Q: An arginine on a strand of the target, a DUF4255 domain-containing protein from Acetobacteraceae, is surrounded by residues from both chains of an antibody Fv.

The target is: MDGSILGDASLSLQRMLEDEIRISFPDTSVSLESPKLARPNAPGEMVVSLWLHRVSRQADMLNHPPRRIGPDRVEAPRLPIDLHFLATPLGGDAVTRQRLLGVTLQALQANAVLAADRLAAPLVAAGIDALRLHLEPYDTEDLARLWHALSEPFELCAAYVVDFVLLPAGSQPRPAARVVDRRLRFGAAPAVAG

The starting Fv is: VH: QVQLVQSGGEVKKPGASVKVSCKASGYIFRQSDISWVRQAPGQGLEWMGWISPRNGKTNYEQKFQGRVTMTTDTSTGTAYMELRSLTSDDTAVYYCARDNQEVYGPDPGDGLDVWGQGTTVTVSS VL: DIQLTQSPDSLAVSLGERATINCKSSQSLYDSFFEFNELAWYQQKPGQPPKLLIYWGSTRASGVPDRFSGSGSGTDFTLTISSLQAEDVAVYYCQQRYTAPYTFGGGTKVDIK

A model of the two together, with the target as the first chain:
């Protein structure tokens, strides 16, 4: 199956987050759609939107040799790409959404490193060893700009950045395997319908 | 509008320091790096380094390593470049520029897509 | 460090005619992961800051007229102005964005003949 590394990363995060959330909220799903498109229409239905809204390069990692971190140790190689996600609880009443956000934050923090056994198989086959998740502390102005693009009322949300850890050099991946997703398409995101 | 507004021109003596400010507006400041580029009179563009507002990491061109400090204040959306131990060779216009690295999203690009108006620094005895 | 050599140093072209500026890199700027070239072109008019024209080797920045186009790959790149206008009198710079330091070419001055 031809797939994009971005899609497989999104699916891996979706599965992890949904499994964790359902411990406390058994009827809640995680959607990869934007908050606008993911908003539930059934009374009492709860959804967490996990929306990939930006992809950026990691300038400080571009085309650099692995950094040394000790006499005989080298920093694990990473793909020079950051995935920017927005996690937004939707539906229910305000207190329930706040509780769901808390559970969401706990899940993301507890799974800050998503190891290979938790990843979609195509990622592992491509030489991805882990996904790393980092909270992105947006201020009020930042959030206002993000929600303006959606043309939706502001919702409490958490912003996360995700990057890719590659298998260590001793794994001897084939060159094609490490750059398997040569079909990644870069450019302007589709316009967000108002 | 995306805009970078720099502090005014300065005249300095050799051995002094200068600190140039660059106030950003109209975009999410933490999402893009700020590069500093200078241009001596009648000369081309010289890349000095960049700073990432997201994490404060910097990358300085070797000739400025040890003499330059780049910082940001994310609460005001402002970047700063301080150059120490000035000589007459440092007389130039100093620019800040947004370093766009977005490969997918609402504003994709790769390069210095927004520039400040420039700050003239003159070093003379 | 990656060296960029622009040619010619200066160029005089009649209004409405084609201007061609070359930029040669000391090593390939093609990024096989992203599948684009890490080269940008800038225009600088007298007394103004530079303005981004082209990124990824051939993609026009927003608001840049169609007469500007970038081409080439690897080590050899070209900026073409298909029909020179009076407002195109400027110095043009290439910049590699493959690895730091993100060096610029020496510039090409374009004038009207």
């Amino acid at each position: 199956m031809d797939g994009s590394i971005l899609g497989d990363a999104s699916l891996s995060l979706q599965r992890m987050l949904e499994d964790e959330i359902r411990i406390s909220f058994p009827d809640t799903s995680v959607s990869l759609e934007s908050p606008k498109l993911a908003r539930p229409n059934a009374p009492g239905e709860m959804v967490v939107s996990l929306w990939l809204h930006r992809v950026s390069r990691q300038a400080d990692m571009l085309n650099h040799p692995p950094r040394r971190i000790g006499p005989d140790r080298v920093e694990a190689p990473r793909l020079p790409i950051d995935l920017h996600f927005l996690a937004t609880p939707l539906g229910g009443d305000a207190v329930t959404r706040q509780r769901l956000l808390g559970v969401t934050l706990q899940a993301l923090q507890a799974n800050a490193v998503l190891a290979a056994d938790r990843l979609a198989a195509p990622l592992v086959a491509a030489g991805i060893d882990a996904l790393r998740l980092h909270l992105e502390p947006y201020d009020t102005e930042d959030l206002a700009r993000l929600w303006h693009a959606l043309s939706e009322p502001f919702e409490l949300c958490a912003a996360y950045v995700v990057d890719f850890v590659l298998l260590p050099a001793g794994s001897q991946p084939r060159p094609a395997a490490r750059v398997v997703d040569r079909r990644l398409r870069f450019g302007a995101a589709p316009a967000v319908a108002g | 509008q995306v805009q970078l507004v720099q502090s005014g021109g300065e005249v300095k003596k050799p051995g002094a320091s200068v600190k140039v400010s660059c106030k950003a507006s109209g975009y999410i400041f933490r999402q893009s790096d700020i590069s500093w580029v200078r241009q001596a009179p009648g000369q081309g563009l010289e890349w000095m380094g960049w700073i990432s507002p997201r994490n404060g990491k910097t990358n300085y061109e070797q000739k400025f390593q040890g003499r330059v400090t780049m910082t940001t204040d994310t609460s005001t959306g402002t970047a700063y470049m301080e150059l120490r131990s000035l000589t007459s060779d440092d007389t130039a216009v100093y620019y800040c520029a947004r370093d766009n690295q977005e490969v997918y999203g609402p504003d994709p690009g790769d390069g210095l897509d927004v520039w400040g108006q420039g700050t003239t620094v003159t070093v003379s005895s | 460090d990656i060296q960029l050599t622009q040619s010619p140093d200066s160029l005089a072209v009649s209004l409405g005619e084609r201007a061609t500026i070359n930029c040669k890199s000391s090593q390939s700027l093609y990024d096989s992961f992203f599948e684009f070239n890490e080269l940008a072109w800038y225009q600088q008019k007298p007394g103004q800051p530079p303005k981004l024209l082209i990124y990824w080797g051939s993609t026009r920045a927003s608001g840049v007229p169609d007469r500007f186009s970038g081409s080439g790959s690897g080590t050899d790149f070209t900026l073409t102005i298909s029909s020179l206008q009076a407002e195109d009198v400027a110095v043009y710079y290439c910049q590699q964005r493959y690895t730091a330091p993100y060096t610029f070419g020496g510039g090409t001055k374009v004038d009207i003949k």

What holds that arginine?

A: It is Arg57, salt-bridged to VH Asp110 and VL Glu38, while CDR-H3 pairs with the backbone of its strand. Every structure and outcome here is a computed prediction, with no measurement behind it. Numbering is sequential along each chain, and residues without a VH or VL label are the target's. Each variant is compared with the parent, the best design so far.

Q: What does VH G105Y do? The glycine makes a backbone hydrogen bond with Ala189.

A: The variant is predicted to bind more weakly. The tyrosine lies against His53 and Val55 and bonds to the Val55 backbone, but the pose shifts and VH Glu102 loses its salt bridge to Arg54. The ring probably fits only by displacing the loop.

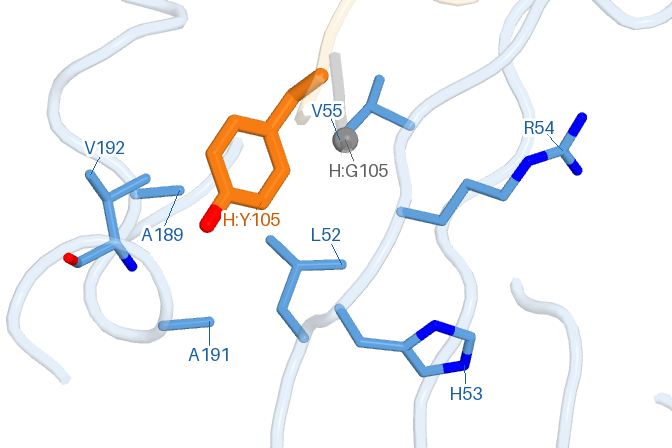
VH G105Y near His53, Val55 and Ala189, with the old side chain gray, the new one orange and target residues blue. Dashes in these pictures mark polar contacts in a single prediction; the description keeps to bonds found in a majority of the models.

Q: What about VH Y27R and K57E with VL R97H and Y98W? VH Tyr27 grazes Arg145, and VH Lys57 pairs with Asp60 near Arg67. VL Arg97 sits near the like charge of Arg57, and VL Tyr98 holds Asn63.

A: Predicted binding is about the same. In a shifted pose, VH Arg27 rests on Arg145 and both new VL residues hydrogen-bond to Arg57 through backbone atoms. Relief of the repulsion there may be offset by VH Glu57 facing acidic Asp60.

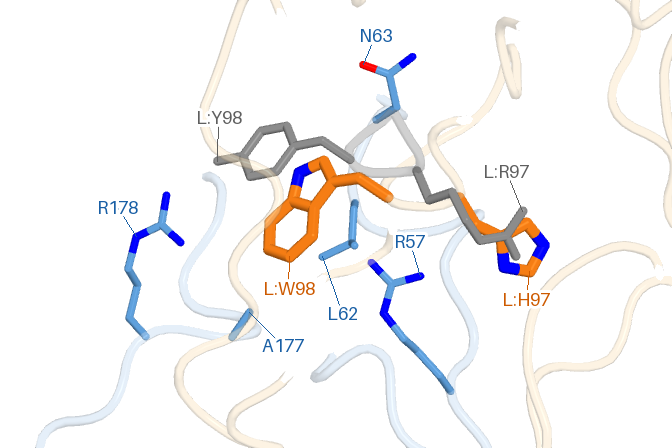
VL Y98W and R97H with Arg57, Leu62 and Asn63.

Q: And VH G26R with VL F33S? The glycine brushes Arg145, and the phenylalanine leans on Leu79.

A: This pair is predicted to bind far more weakly. VH Arg26 gains a backbone hydrogen bond to Arg145, but the serine only skims Val180, and CDR-H3 lets go of Ala189. Lost hydrophobic contact or added positive charge near Arg145 could be responsible.

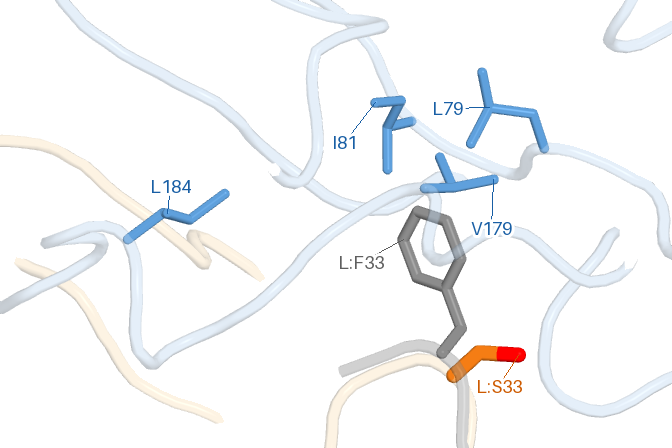
VL F33S beside Leu79 and Ile81.

Q: How does VH P106F fare with VL F33H? The proline lightly meets His53, Arg54 and Ala189, and VL Phe33 covers Leu79.

A: Much weaker binding is predicted. No reliable pose emerges, so contacts cannot show which change matters.

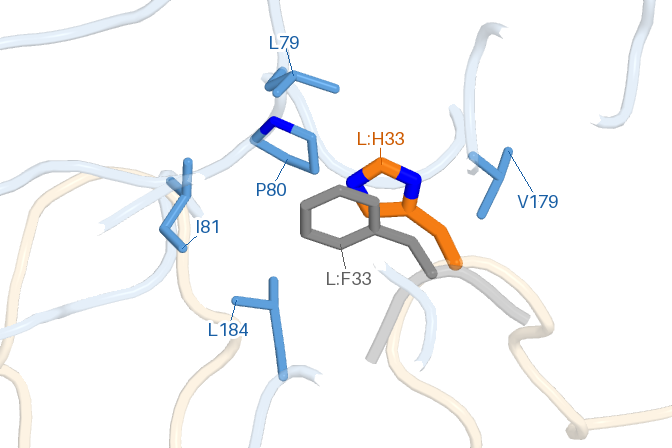
VL F33H overlaid on the parent's pose, near Leu79, Pro80 and Ile81.

Q: What of VH Y104T alone? The tyrosine bonds to Val55 backbone to backbone and lies against Val55, Ala189 and Pro190.

A: It is predicted to bind far more weakly, with no trustworthy placement. Threonine could make the same backbone bond, so the tyrosine side chain probably helps seat the loop.

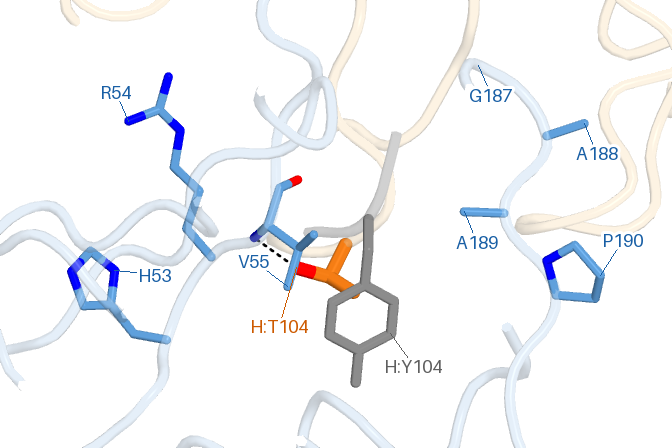
VH Y104T with Val55, Ala189 and Pro190.

Q: Take VH V103Y and G105L with VL F33D and T59K. VH Val103 bonds to the Val55 and Gly187 backbones and nestles against Val55, Arg57 and Phe186. VH Gly105 bonds to Ala189, VL Phe33 touches Leu79, and VL Thr59 has no steady partner.

A: The prediction is much weaker binding, and the pose is uncertain. Enlarging both CDR-H3 residues may crowd the strand pairing, though neither change is isolated.

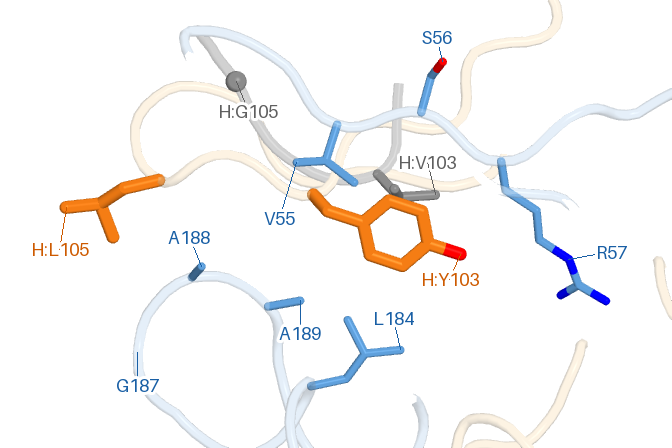
VH V103Y and G105L with Val55, Arg57 and Ala189.

Q: What about VH G26S, R30Q and Y104R with VL F33L? VH Gly26 grazes Arg145, VH Arg30 holds Pro137 and Tyr138, VH Tyr104 lies along Val55, and VL Phe33 meets Leu79.

A: Here too the variant is predicted to bind far more weakly, without a dependable pose. Losing VH Tyr104 could suffice, given the threonine result.

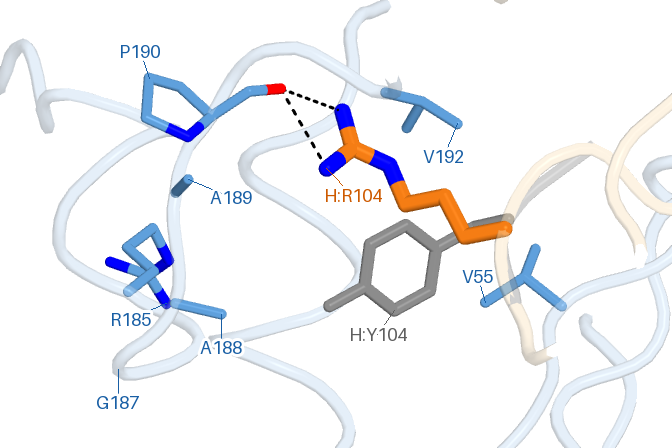
VH Y104R near Val55, Arg185 and Pro190.

Q: And VH V103K with VL E38A? The valine sits against Val55, Arg57 and Phe186, and the glutamate salt-bridges Arg57.

A: Predicted binding weakens sharply, and the complex cannot be placed with confidence. Together the changes add positive charge and remove negative charge beside Arg57, which plausibly repels it.

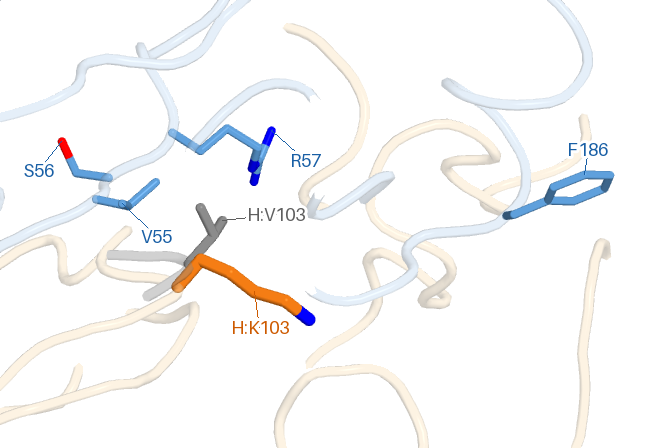
VH V103K with Val55, Arg57 and Phe186.

Q: What does VL A100F do? The alanine has no steady contact with the target.

A: This variant is predicted to bind more tightly and becomes the parent. The phenylalanine settles on Ala59 and Asn63, with a backbone hydrogen bond to the latter. Covering unused surface apparently outweighs the loss of CDR-H3 contacts with Ala189.

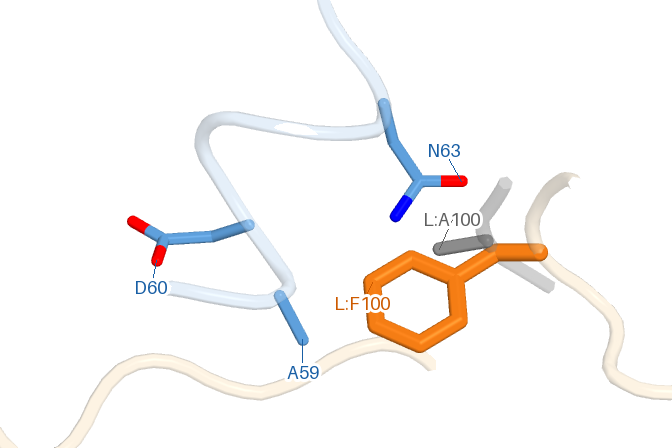
VL A100F with Ala59, Asp60 and Asn63.

Q: How about VL F33M with F36Q? In this parent, VL Phe33 touches Leu79 and Met1, bonding to the Met1 backbone, and VL Phe36 rests on Arg57.

A: Tighter binding is predicted, so both changes carry forward. The methionine lies on Leu79 and Pro80, while the glutamine finds no steady partner. A flexible hydrophobic chain may suit that patch, but the contacts do not clearly explain the gain.

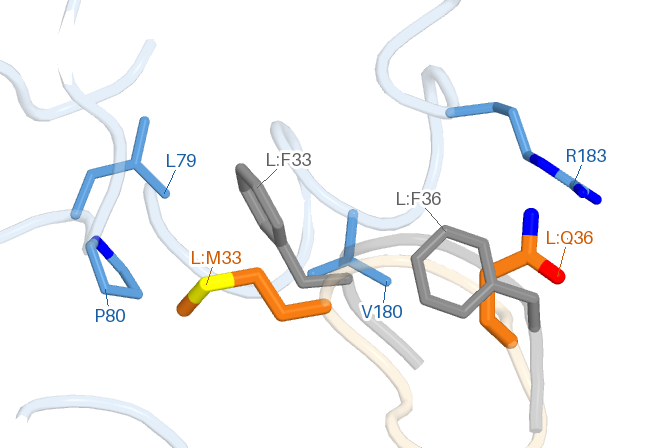
VL F33M and F36Q near Leu79 and Pro80, with the earlier binder overlaid on the variant's pose.

Q: What happens with VH G26R and VL F34H? The glycine brushes Arg145, and the phenylalanine sits among Arg57, Leu62, Pro80 and Ile81.

A: The pair is predicted to bind much more weakly. The histidine keeps the other neighbors but loses Leu62, and VL Asp31 releases Asn63. A polar ring probably suits this largely hydrophobic pocket poorly. However, VH G26R, which here only skims Arg145, was also part of an earlier large drop.

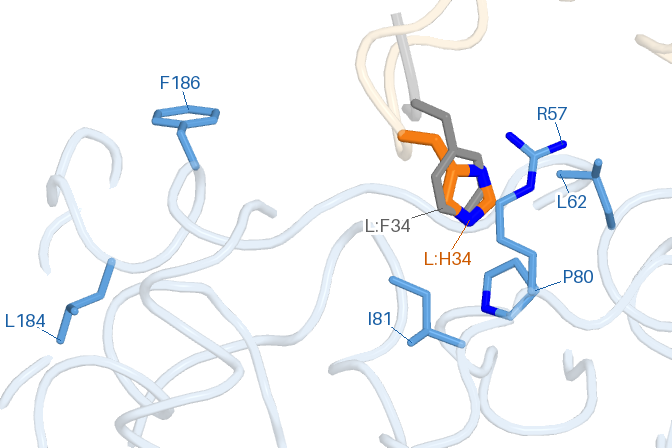
VL F34H with Arg57, Leu62, Pro80 and Ile81.

Q: And VH Q101N alone? The glutamine hydrogen-bonds to Arg57 through backbone and side chain, and touches Ala59.

A: Predicted binding is essentially unchanged, and the parent stays. Asparagine gives up Ala59 but keeps the bonds to Arg57, so the shorter amide seems sufficient.

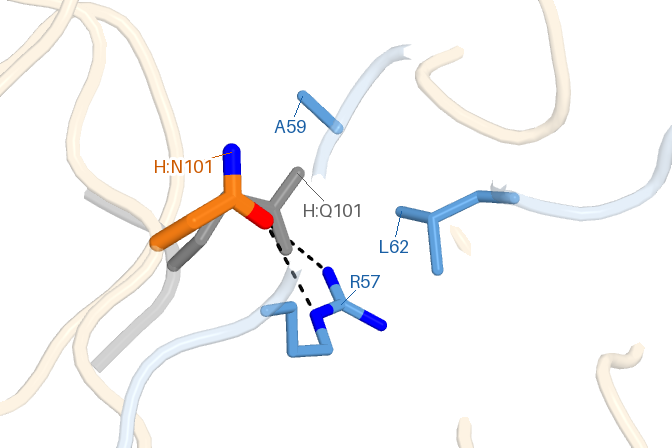
VH Q101N with Arg57, Ala59 and Leu62.

Q: Consider VH K57L, Y104F and D107G with VL F34I. VH Lys57 pairs with Asp60 near Arg78, VH Tyr104 lies on His53 and Val55, VH Asp107 has no steady contact, and VL Phe34 fills its pocket beside Arg57.

A: That combination is predicted to bind far more weakly. The leucine touches Asp60 without a salt bridge, VH Phe104 keeps Val55 but loses His53, the glycine finds no partner, and the isoleucine hardly reaches Arg57. The pose moves and VH Asp110 parts from Arg57. The emptied pocket is one likely cause among several.

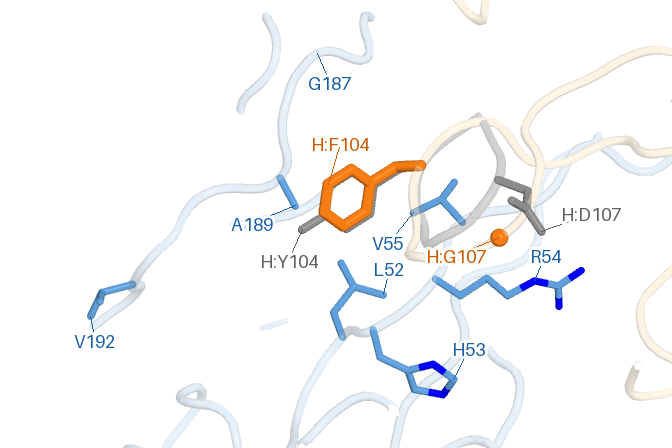
VH Y104F and D107G near His53, Arg54 and Val55.

Q: What about VH Q31H and Q101N with VL M33F and Q36F? VH Gln31 touches and hydrogen-bonds to Arg54 and Tyr138, and VH Gln101 holds Arg57 and Ala59. VL Met33 lies on Leu79 and Pro80, and VL Gln36 has no steady partner.

A: This variant is predicted to bind more tightly and is the new parent. The histidine stays against Arg54 and bonded to Tyr138, and the asparagine keeps the backbone bond to Arg57. The restored phenylalanines regain Met1 and Arg57. Elsewhere, VH Arg30 gains a salt bridge to Glu136 and VH Pro106 meets Ala149. Since VH Q101N alone was neutral and the VL changes undo an earlier gain, the histidine may be what helps, but no variant isolates it.

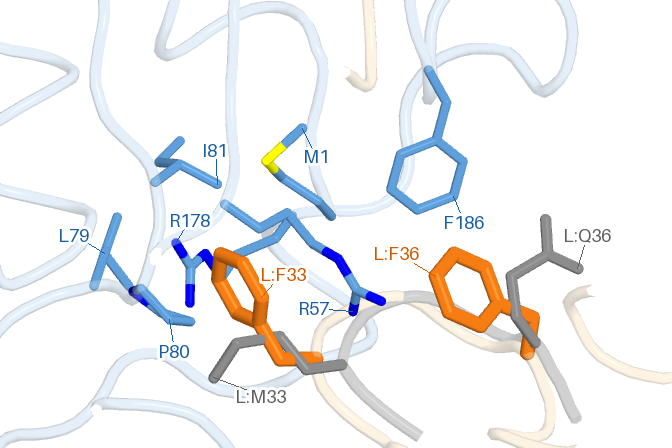
VL M33F and Q36F with Met1, Arg57, Leu79 and Pro80.

Q: How do VH E102D and G105P fare? The glutamate lies along Arg54 and salt-bridges it, while the glycine grazes His53 and Arg54.

A: Far weaker binding is predicted. Aspartate keeps the salt bridge without the packing, proline makes no steady contact, and the loop loses His53 and Ala149. Shorter reach or a stiffened backbone could be the cause.

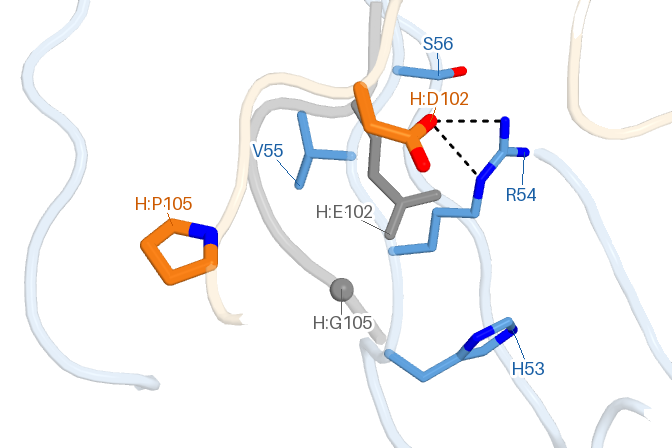
VH E102D and G105P with His53, Arg54 and Val55.

Q: And VH E102N and P106F with VL E38D and A61D? VH Glu102 pairs with Arg54, VH Pro106 touches Ala149, VL Glu38 pairs with Arg57, and VL Ala61 has no steady contact.

A: The variant is predicted to bind more weakly. The phenylalanine reaches Trp51, His53, Leu146 and Ala149, VL Asp38 keeps its salt bridge, and VL Asp61 stays free. The asparagine offers Arg54 only a neutral hydrogen bond, which may cost more than the ring adds.

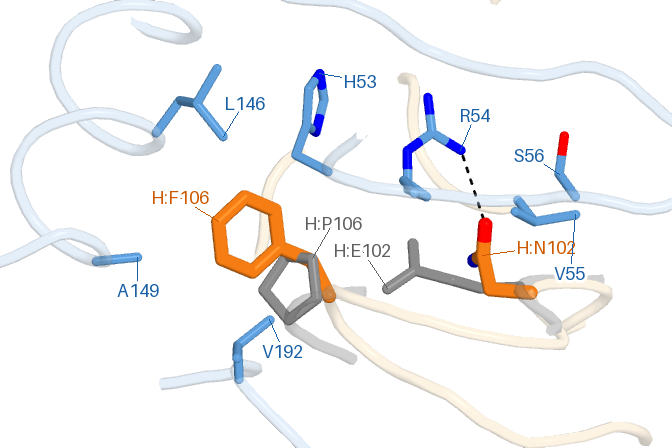
VH P106F and E102N with His53, Arg54, Leu146 and Ala149.

Q: What of VH V103L with VL F33D? The valine bonds to the Val55 backbone and touches Val55, Arg57 and Phe186. The phenylalanine covers Met1, Leu79 and Pro80.

A: Predicted binding barely moves, and the parent stays. Leucine keeps Val55 and Arg57, while the aspartate turns to Ala176. VL position 33 thus seems tolerant, suggesting that earlier drops involving it owed much to the accompanying changes.

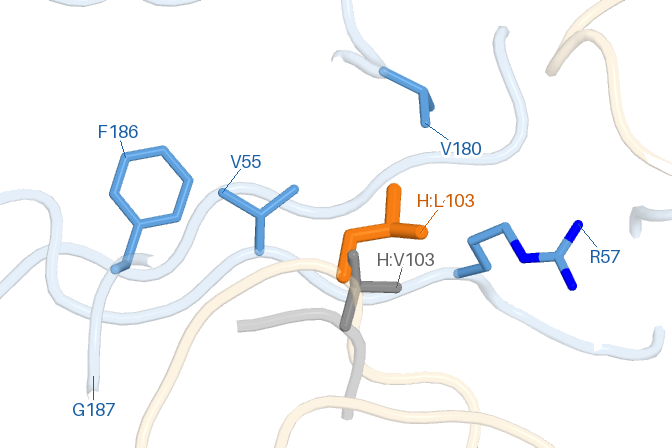
VH V103L with Val55, Arg57 and Phe186.

Q: Which design comes out best overall?

A: The one carrying VH Q31H, VH Q101N and VL A100F. It is predicted to bind far more tightly than the start, with a confidently modelled interface.

Its sequence is: VH: QVQLVQSGGEVKKPGASVKVSCKASGYIFRHSDISWVRQAPGQGLEWMGWISPRNGKTNYEQKFQGRVTMTTDTSTGTAYMELRSLTSDDTAVYYCARDNNEVYGPDPGDGLDVWGQGTTVTVSS VL: DIQLTQSPDSLAVSLGERATINCKSSQSLYDSFFEFNELAWYQQKPGQPPKLLIYWGSTRASGVPDRFSGSGSGTDFTLTISSLQAEDVAVYYCQQRYTFPYTFGGGTKVDIK

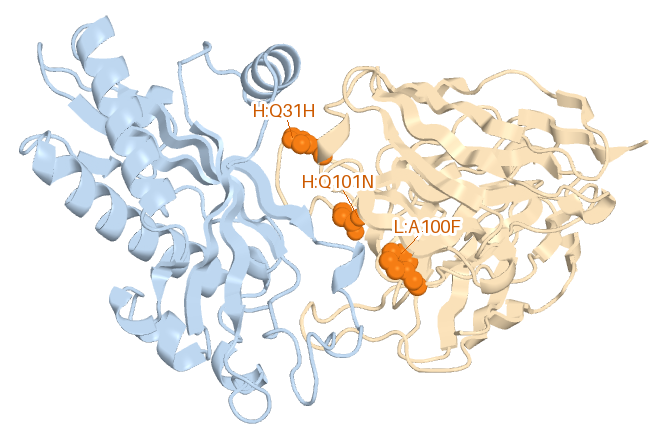
The whole final complex, with the target pale blue, the binder pale orange and side chains that differ from the start as orange spheres.

Q: What does this target want from a binder?

A: The predictions favor a CDR-H3 paired with the Val55 to Arg57 strand: an amide at VH 101, glutamate at 102 for Arg54, valine or leucine at 103, tyrosine at 104 and glycine at 105. Around Arg57 they favor the acids VH Asp110 and VL Glu38, with VL Phe34 in the neighboring pocket. A phenylalanine at VL 100 adds cover over Ala59, and VH Arg30 and His31 engage the loop from Glu136 to Tyr138. VL 33 and 36 allow more variety.

They disfavor replacing VH Tyr104 or enlarging VH Gly105. On evidence from combined changes only, they also disfavor replacing VL Phe34 or VH Glu102, and placing positive charge at VH 103 or VH 26, close to the target's own arginines.